# Sequence changes in a minibinder against a Lar family restriction alleviation protein

The binder covers a surface of the Lar family restriction alleviation protein from Enterobacterales that is formed largely by loops, with contributions from a strand and a helix. Aromatic and aliphatic side chains lie there among charged ones.

Target sequence: MRELKACPFCNAQSRIESNRDWHRLVADHDDDCIIKDYEITYSASEGQREYMIEDWNRRAGDEADNLPSK

Starting sequence of the 92-residue minibinder: SLRKLLLNMLYILRIMLRQAKQAGVSSSVSNIGINIIKRAFEMVELIKSDKKNISKIENMDLNAPGPSKKDKKIIKILDKMLKRLIKKIKKQ

Predicted structure:
């Protein structure tokens, strides 16, 4: 099971809540967090939980987009 | 750093706009979010960003004609995110 990263803006710990209809990313964001009022919810379709984790975990600088030196 | 903050915000905006489109939010509201992304990319790529570029983002018109309830919800979220982003940029 992949681990969720903390919120990239307020560093709140995140978790997934799920049922048969949806997966929801939940974090106790600081009141001034950029995404405090946004609720990420994916459908419970096949593969969507993993896509949500991948989308949430994407961070600037985690994967080098450096072009190979020629 | 400010560049990493803006890139992380763009990643989240892409998620939000995809979700909004799937939920039936109008194209005019999705275009507002796309324009925020474009302006933020311009700021990230312009090392010489100045107060004029910040003012362009700060003064973006987030209104859409005749918005539905779904449209209004997304516009409110975009407005709050933009205000919080501007606060962090000004603090730097």
């Amino acid at each position: 099971m992949r681990e969720l990263k903390a919120c990239p803006f307020c560093n709140a710990q995140s978790r997934i809540e799920s049922n048969r209809d949806w997966h929801r990313l939940v974090a106790d964001h600081d009141d001034d967090c950029i995404i405090k009022d946004y609720e990420i919810t994916y459908s419970a379709s096949e593969g969507q939980r993993e896509y949500m984790i991948e989308d949430w975990n994407r961070r600037a600088g985690d994967e080098a987009d450096n072009l190979p030196s020629k | 750093s400010l560049r990493k903050l803006l890139l992380n915000m763009l990643y989240i905006l892409r998620i939000m706009l995809r979700q909004a489109k799937q939920a039936g939010v109008s194209s005019s509201v999705s275009n507002i979010g796309i324009n925020i992304i474009k302006r933020a990319f311009e700021m990230v790529e312009l090392i010489k960003s100045d107060k004029k570029n910040i003012s362009k983002i700060e003064n973006m018109d987030l209104n859409a004609p005749g918005p539905s309830k779904k449209d209004k919800k997304i516009i409110k979220i975009l407005d709050k995110m933009l205000k919080r982003l501007i606060k962090k940029i000004k603090k730097q």

At the outset, binder helix 1 runs across target F9, I34, Y38, Y42, W56 and R58 through A60, while helix 4 meets the target loop from C33 to D37. All structures and effects on binding are computed from a model of the interface, not measured. Each step alters the parent sequence, meaning the best design up to that point.

## 1. I77->T

I77, in binder helix 4, grazes target D37 and Y38. The predicted binding verdict for I77->T is a worsening, and the change is dropped. The smaller, more polar threonine rests against target Y38, so the contacts offer no clear reason for the decline.

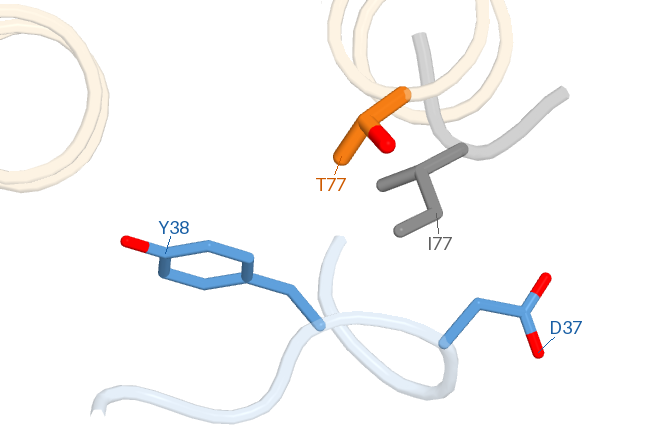
Binder I77->T beside target D37 and Y38, with the old side chain gray, the new one orange and target residues blue. Throughout, dashed lines are the polar contacts of just the one model drawn; the discussion ignores those that don't recur across predictions.

## 2. L5->E

L5, in binder helix 1, lies against target F9 and I34. For L5->E, predicted binding is far lower, and the parent sequence stays. The model no longer places the binder reliably. Burying a carboxylate against two nonpolar side chains would cost it its hydration with no charged partner in return, which probably explains the loss.

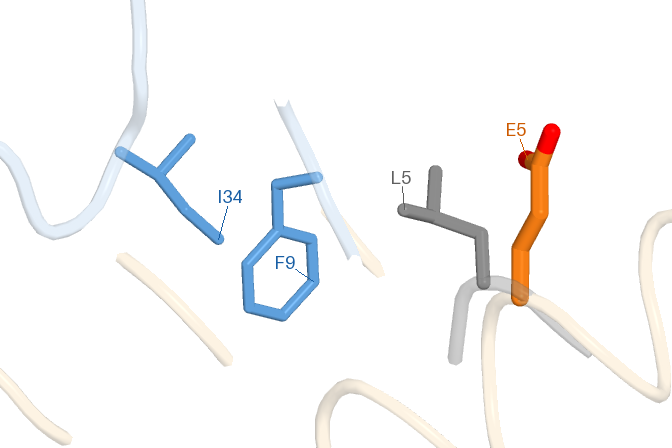
Binder L5->E with target F9 and I34.

## 3. P67->L + I77->T

Binder P67 sits in a loop with no persistent target contact, and I77 lightly touches target D37 and Y38. The pair gives a probable gain in predicted affinity, and both changes are carried forward.

Binder L67 also stays off the target, T77 meets target Y38, and binder K80 loses its salt bridge to target D37. Since I77->T alone was unfavorable, the comparison points to P67->L, at least in this combination. Replacing proline may let the loop adopt a more suitable shape.

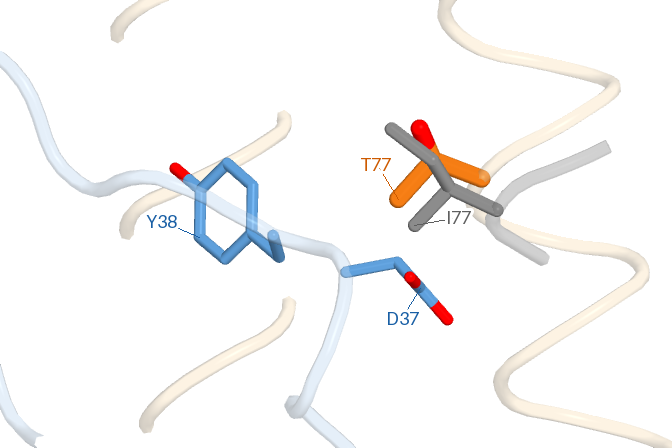
The I77->T change of this pair, with target D37 and Y38.

## 4. Y11->S

Y11, in binder helix 1, leans on target R58 and R59. Against the parent sequence, the Y11->S variant ranks lower for predicted binding and is set aside.

Serine hydrogen-bonds to the backbone of target R58. Binder I12 and I15 gain contacts with target I35 and W56, respectively, but binder R14 now lies near the like charge of target R58, and binder K80 leaves target D37. A small hydroxyl side chain probably cannot replace the broad face that a ring offers to arginines.

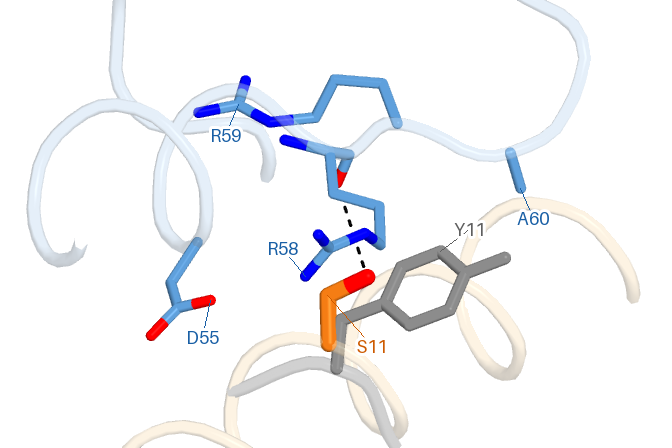
Binder Y11->S with target D55, R58, R59 and A60.

## 5. N53->H

N53, in binder helix 3, has no lasting contact with the target. Carrying N53->H, the binder is predicted to bind better, and this variant becomes the parent sequence. Histidine makes no lasting contact either, so any benefit is presumably indirect, perhaps through the binder's own fold.

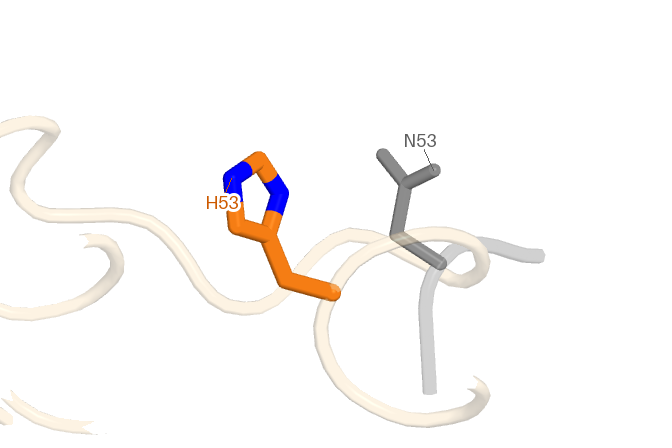
Binder N53->H, with the old binder laid onto the new pose and no target residue close enough to draw.

## 6. Q19->P + F41->M

Q19, in binder helix 1, touches target Y42, and F41, in helix 2, lies against target L67 and P68. Applied together, the changes strongly disfavor binding in the model, and neither is kept.

No dependable pose emerges. Proline lacks the amide hydrogen needed for helical hydrogen bonding and may distort helix 1, while methionine removes a flat ring from a nonpolar contact. Either or both could be responsible.

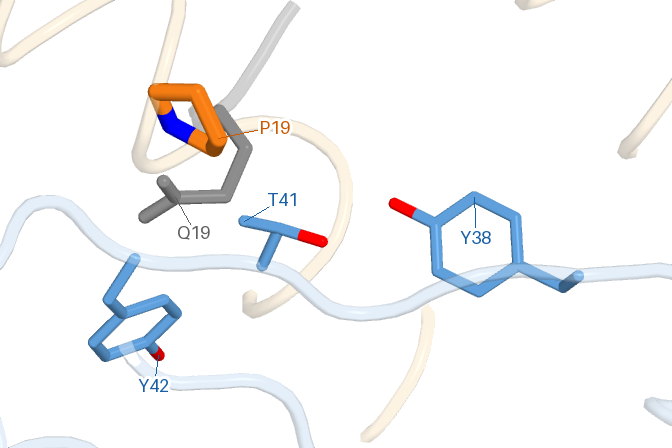
The Q19->P change of this pair, with target Y38, T41 and Y42.

## 7. K48->L

K48, in binder helix 2, makes no sustained target contact. The computed verdict for K48->L is a large improvement, and the change joins the parent sequence.

The leucine only brushes target L67. Elsewhere, binder Q19 exchanges its contact with target Y42 for hydrogen bonds to target Y38 and the T41 backbone, while binder R14 sits near target R58. So light a touch hardly accounts for the gain. Leucine favors helices and may steady the binder in a way that seats helix 1 better.

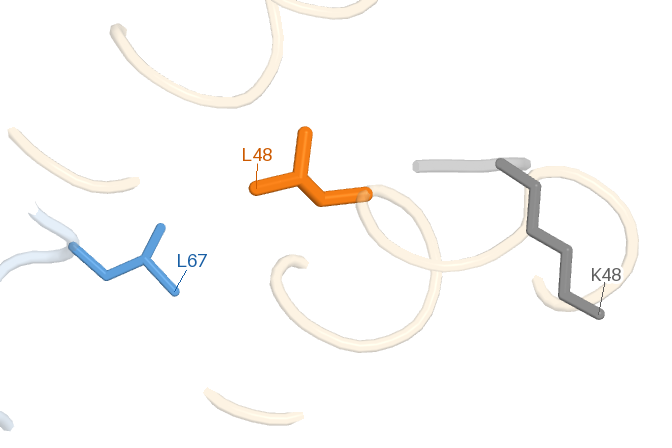
Binder K48->L with target L67, the old binder laid onto the new pose.

## 8. Y11->L + R84->E

Binder Y11 now contacts target R58, R59 and P68. R84, in binder helix 4, lies along target I34 and K36 and forms a salt bridge with D37. For Y11->L + R84->E, predicted binding is lower, and the pair is discarded.

L11 only skims target D55, W56, R58 and R59, and E84 retains just I34. Binder N8 loses its hydrogen bond to the target A60 backbone, and binder K4 and I12 lose contacts too. New interactions, including a salt bridge from binder K80 to target D37, apparently do not compensate. Losing the ring and reversing the charge near an acidic loop are both plausible causes, and this step cannot separate them.

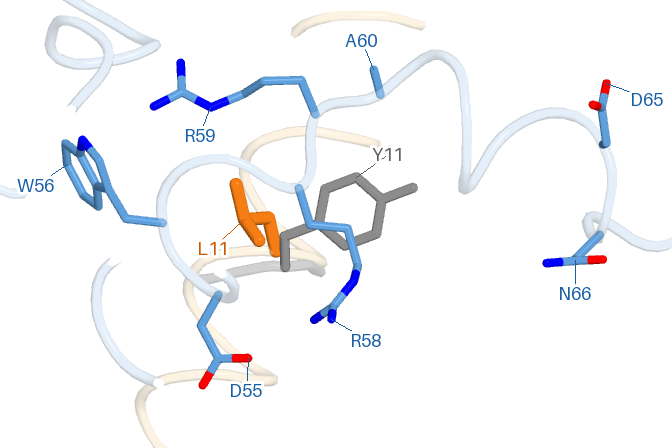
The Y11->L change of this pair, with target D55, W56, R58, R59, A60, D65 and N66.

## 9. R14->Y

R14, in binder helix 1, lies close to target R58, which shares its positive charge. The model indicates a probable large loss in affinity for R14->Y, so arginine stays.

Tyrosine makes only glancing contact with target D55 and R58, and the pose shifts. Binder D71 gains a salt bridge to target R58, but binder Q19 loses its packing with target T41, and binder Q22 parts from target Y42 and the S43 backbone. The displacement seems to cost more than relieving the repulsion gains.

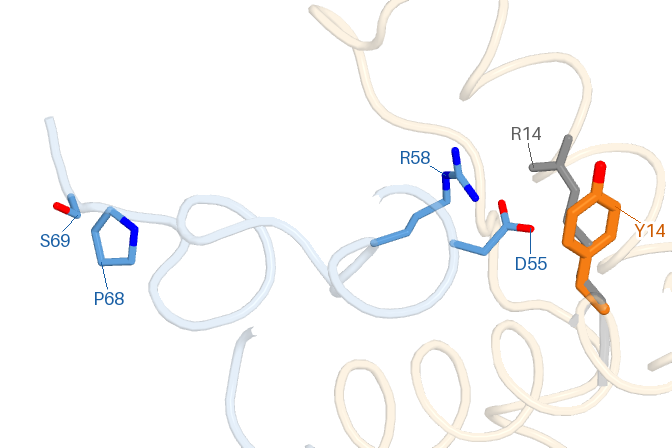
Binder R14->Y with target D55, R58, P68 and S69.

## 10. V25->F

V25, in the binder loop after helix 1, touches target D21. The V25->F variant ranks about equally with the parent sequence for predicted binding and is not adopted. The ring reaches target W22, T41, Y42 and S43, while binder Q22 loses target Y42 and binder R84 loses target K36. The new contacts may simply offset those given up.

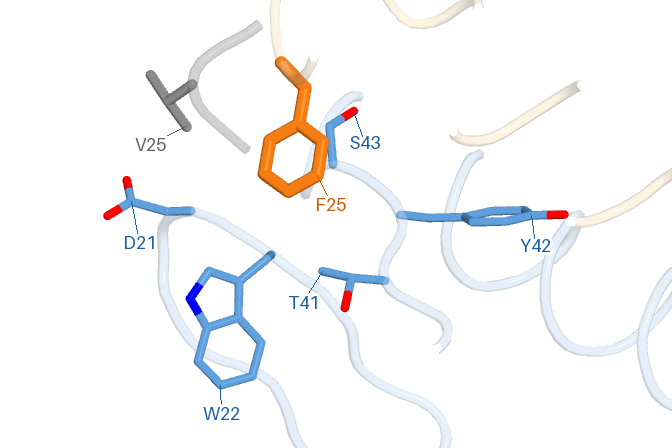
Binder V25->F with target D21, W22, T41, Y42 and S43.

## 11. T77->I

Binder T77 rests against target Y38, and this change restores the starting residue. Carrying T77->I, the binder is expected to bind much like the parent sequence, which keeps threonine. Isoleucine touches the same tyrosine. Its advantage in step 1 does not recur, suggesting that the preference between these beta-branched residues depends on the surrounding sequence.

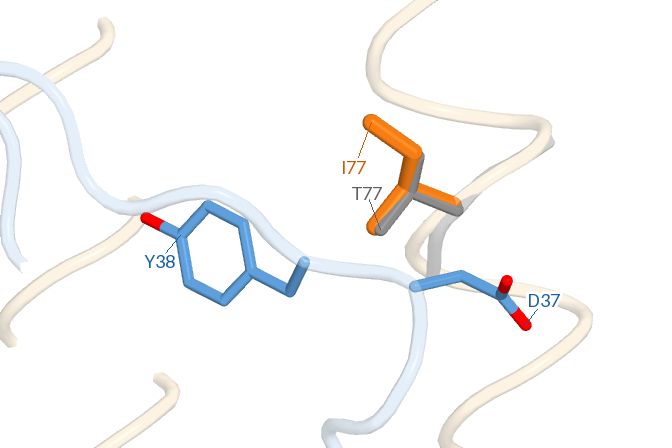
Binder T77->I with target D37 and Y38.

## 12. I15->N + Q19->Y

In binder helix 1, I15 contacts target I40, Y42 and D55, while Q19 lies against target Y38 and T41 and hydrogen-bonds to both. Applied to the parent sequence, the pair strongly disfavors predicted binding and is rejected.

N15 hydrogen-bonds to the target D55 backbone but leaves I40 and Y42. Y19 touches T41 without either of glutamine's hydrogen bonds. The backbone of binder M16 loses its bond to target Y38, and binder Q22 detaches from target Y42 and S43. Nonpolar packing and a polar network disappear together, so the loss cannot be assigned to one change.

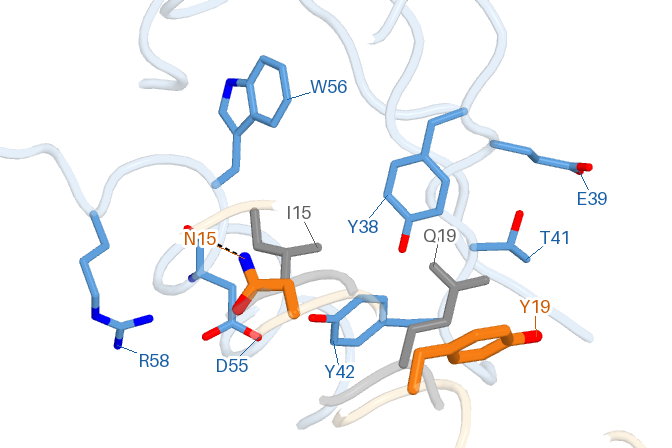
Binder I15->N + Q19->Y with target Y38, E39, T41, Y42, D55, W56 and R58.

## 13. L85->F

L85, in binder helix 4, sits against target I34. The predicted verdict for L85->F is a marked worsening, and leucine is retained. Phenylalanine still touches I34, and the only contact lost is between binder Q22 and target Y42. That explains little, although the bulkier ring may disturb how the binder's helices fit together.

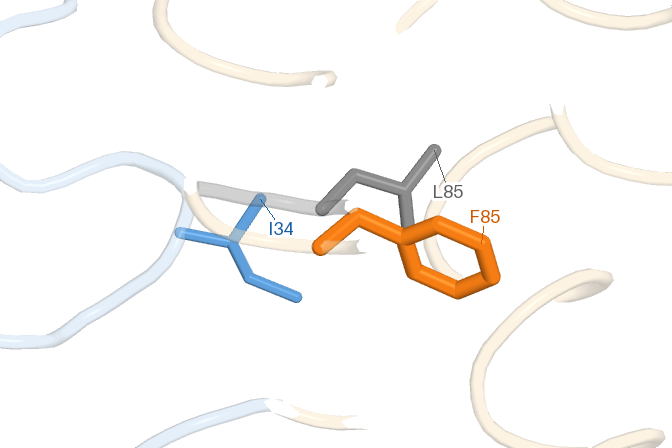
Binder L85->F with target I34.

## 14. K80->R

K80, in binder helix 4, lies against target D37. For K80->R, computed binding holds steady, and the parent sequence is unchanged. Arginine keeps the contact and adds a salt bridge. Binder R84 already pairs with that aspartate, so another positive partner may add little.

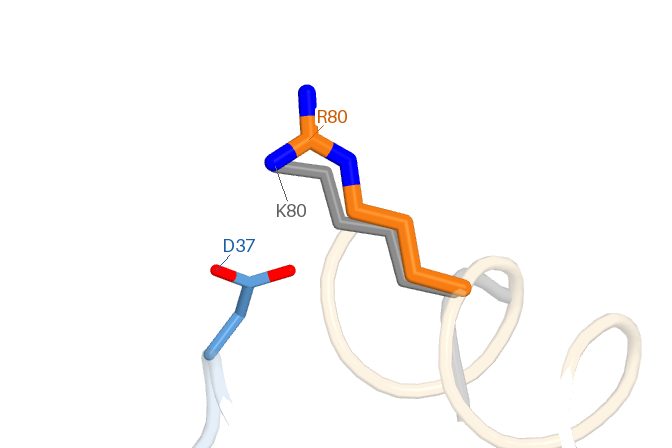
Binder K80->R with target D37.

## 15. K88->M

K88, in binder helix 4, forms a salt bridge with target D32 and touches I34. K88->M probably makes no real difference to predicted affinity and is not carried forward. Methionine loses the salt bridge and just reaches I34, and binder R84 leaves target K36. The ion pair appears dispensable, perhaps because water competes for charges at the interface edge.

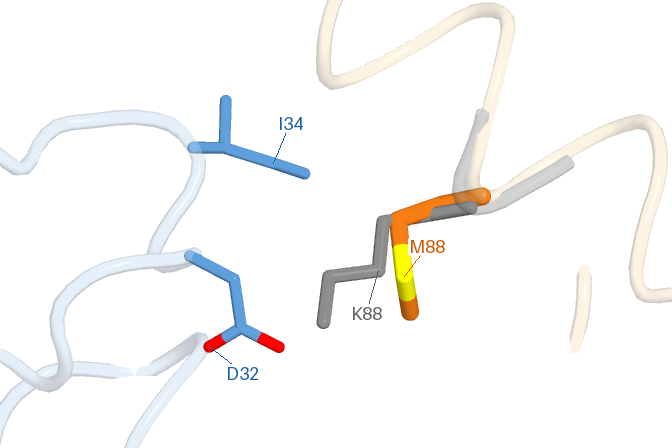
Binder K88->M with target D32 and I34.

## 16. K38->F

K38, in binder helix 2, has only a marginal contact with target K70. The K38->F variant ranks far below the parent sequence for predicted binding and is dropped. Phenylalanine finds no stable partner on the target, and binder Q22 loses its interactions with target Y42, S43 and Q48. The effect looks indirect, possibly a repositioning of the binder's helices around the new ring.

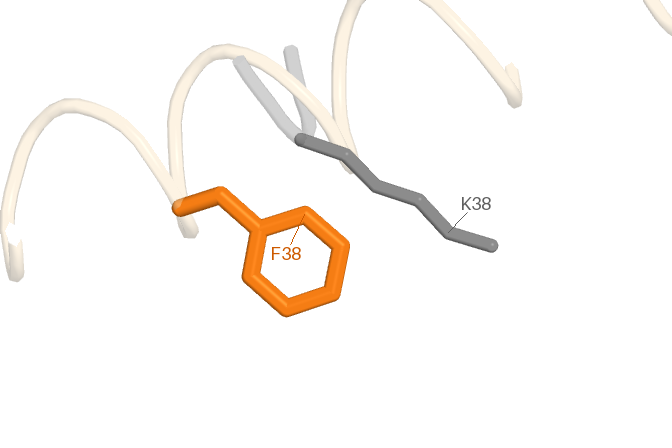
Binder K38->F, with the old binder laid onto the new pose and no target residue near enough to draw.

## 17. I15->M

Binder I15 fits against target I40, Y42 and D55. With I15->M, the binder is predicted to bind like the parent sequence, which is kept. Methionine contacts target D55 and W56 instead, binder Q19 picks up target Y42, and binder R84 loses target K36. A flexible nonpolar side chain seems able to find equivalent packing here.

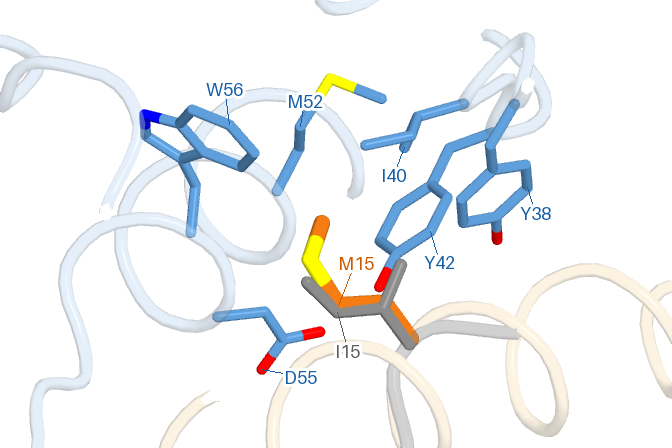
Binder I15->M with target Y38, I40, Y42, M52, D55 and W56.

## The final design and what the target favors

The best design is the one from step 7, carrying K48->L + N53->H + P67->L + I77->T. It is predicted to bind far better than the starting sequence, with a confidently modelled interface.

Final sequence: SLRKLLLNMLYILRIMLRQAKQAGVSSSVSNIGINIIKRAFEMVELILSDKKHISKIENMDLNAPGLSKKDKKIIKTLDKMLKRLIKKIKKQ

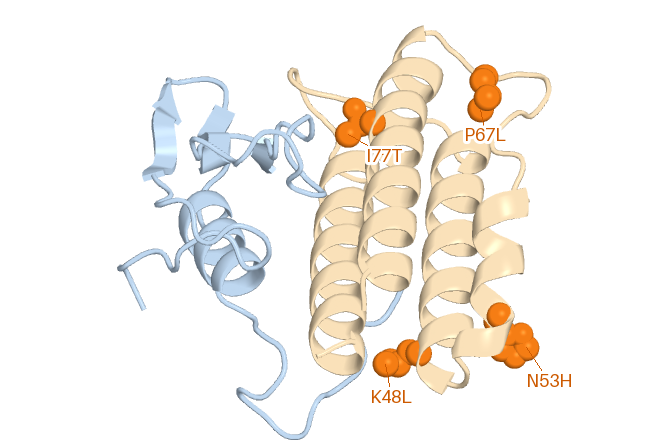
The final complex, with the target pale blue, the binder pale orange and side chains that differ from the start as orange spheres.

The predictions favor a nonpolar face on binder helix 1. L5, M9 and I12 cover target F9, I34, I35, Y38 and W56, and position 15 accepts isoleucine or methionine. An aromatic ring at binder position 11 suits target R58 and R59. Polar groups flank this face: binder N8 bonds to the target A60 backbone, R18 pairs with target D55, and Q19 and Q22 hydrogen-bond to target Y38, T41, S43 and Q48. Q22 loses contacts in several of the poorest variants, though also in a neutral one.

On binder helix 4, M81 and L85 supply nonpolar contact with target I34, and R84 supplies a positive partner for target D37. Helix 2 meets the target's tail through binder F41 and E42. The modelled gains trace to binder positions 48, 53 and 67, which have little or no target contact, so residues supporting the interface also deserve attention.

The predictions disfavor a negative charge at binder position 5, serine at 11, and the aromatic replacements tried at 14, 38 and 85. Proline at 19, asparagine at 15 and glutamate at 84 are suspect but appear only in paired changes. An added salt bridge at 80 or a larger side chain at 25 brings no predicted benefit.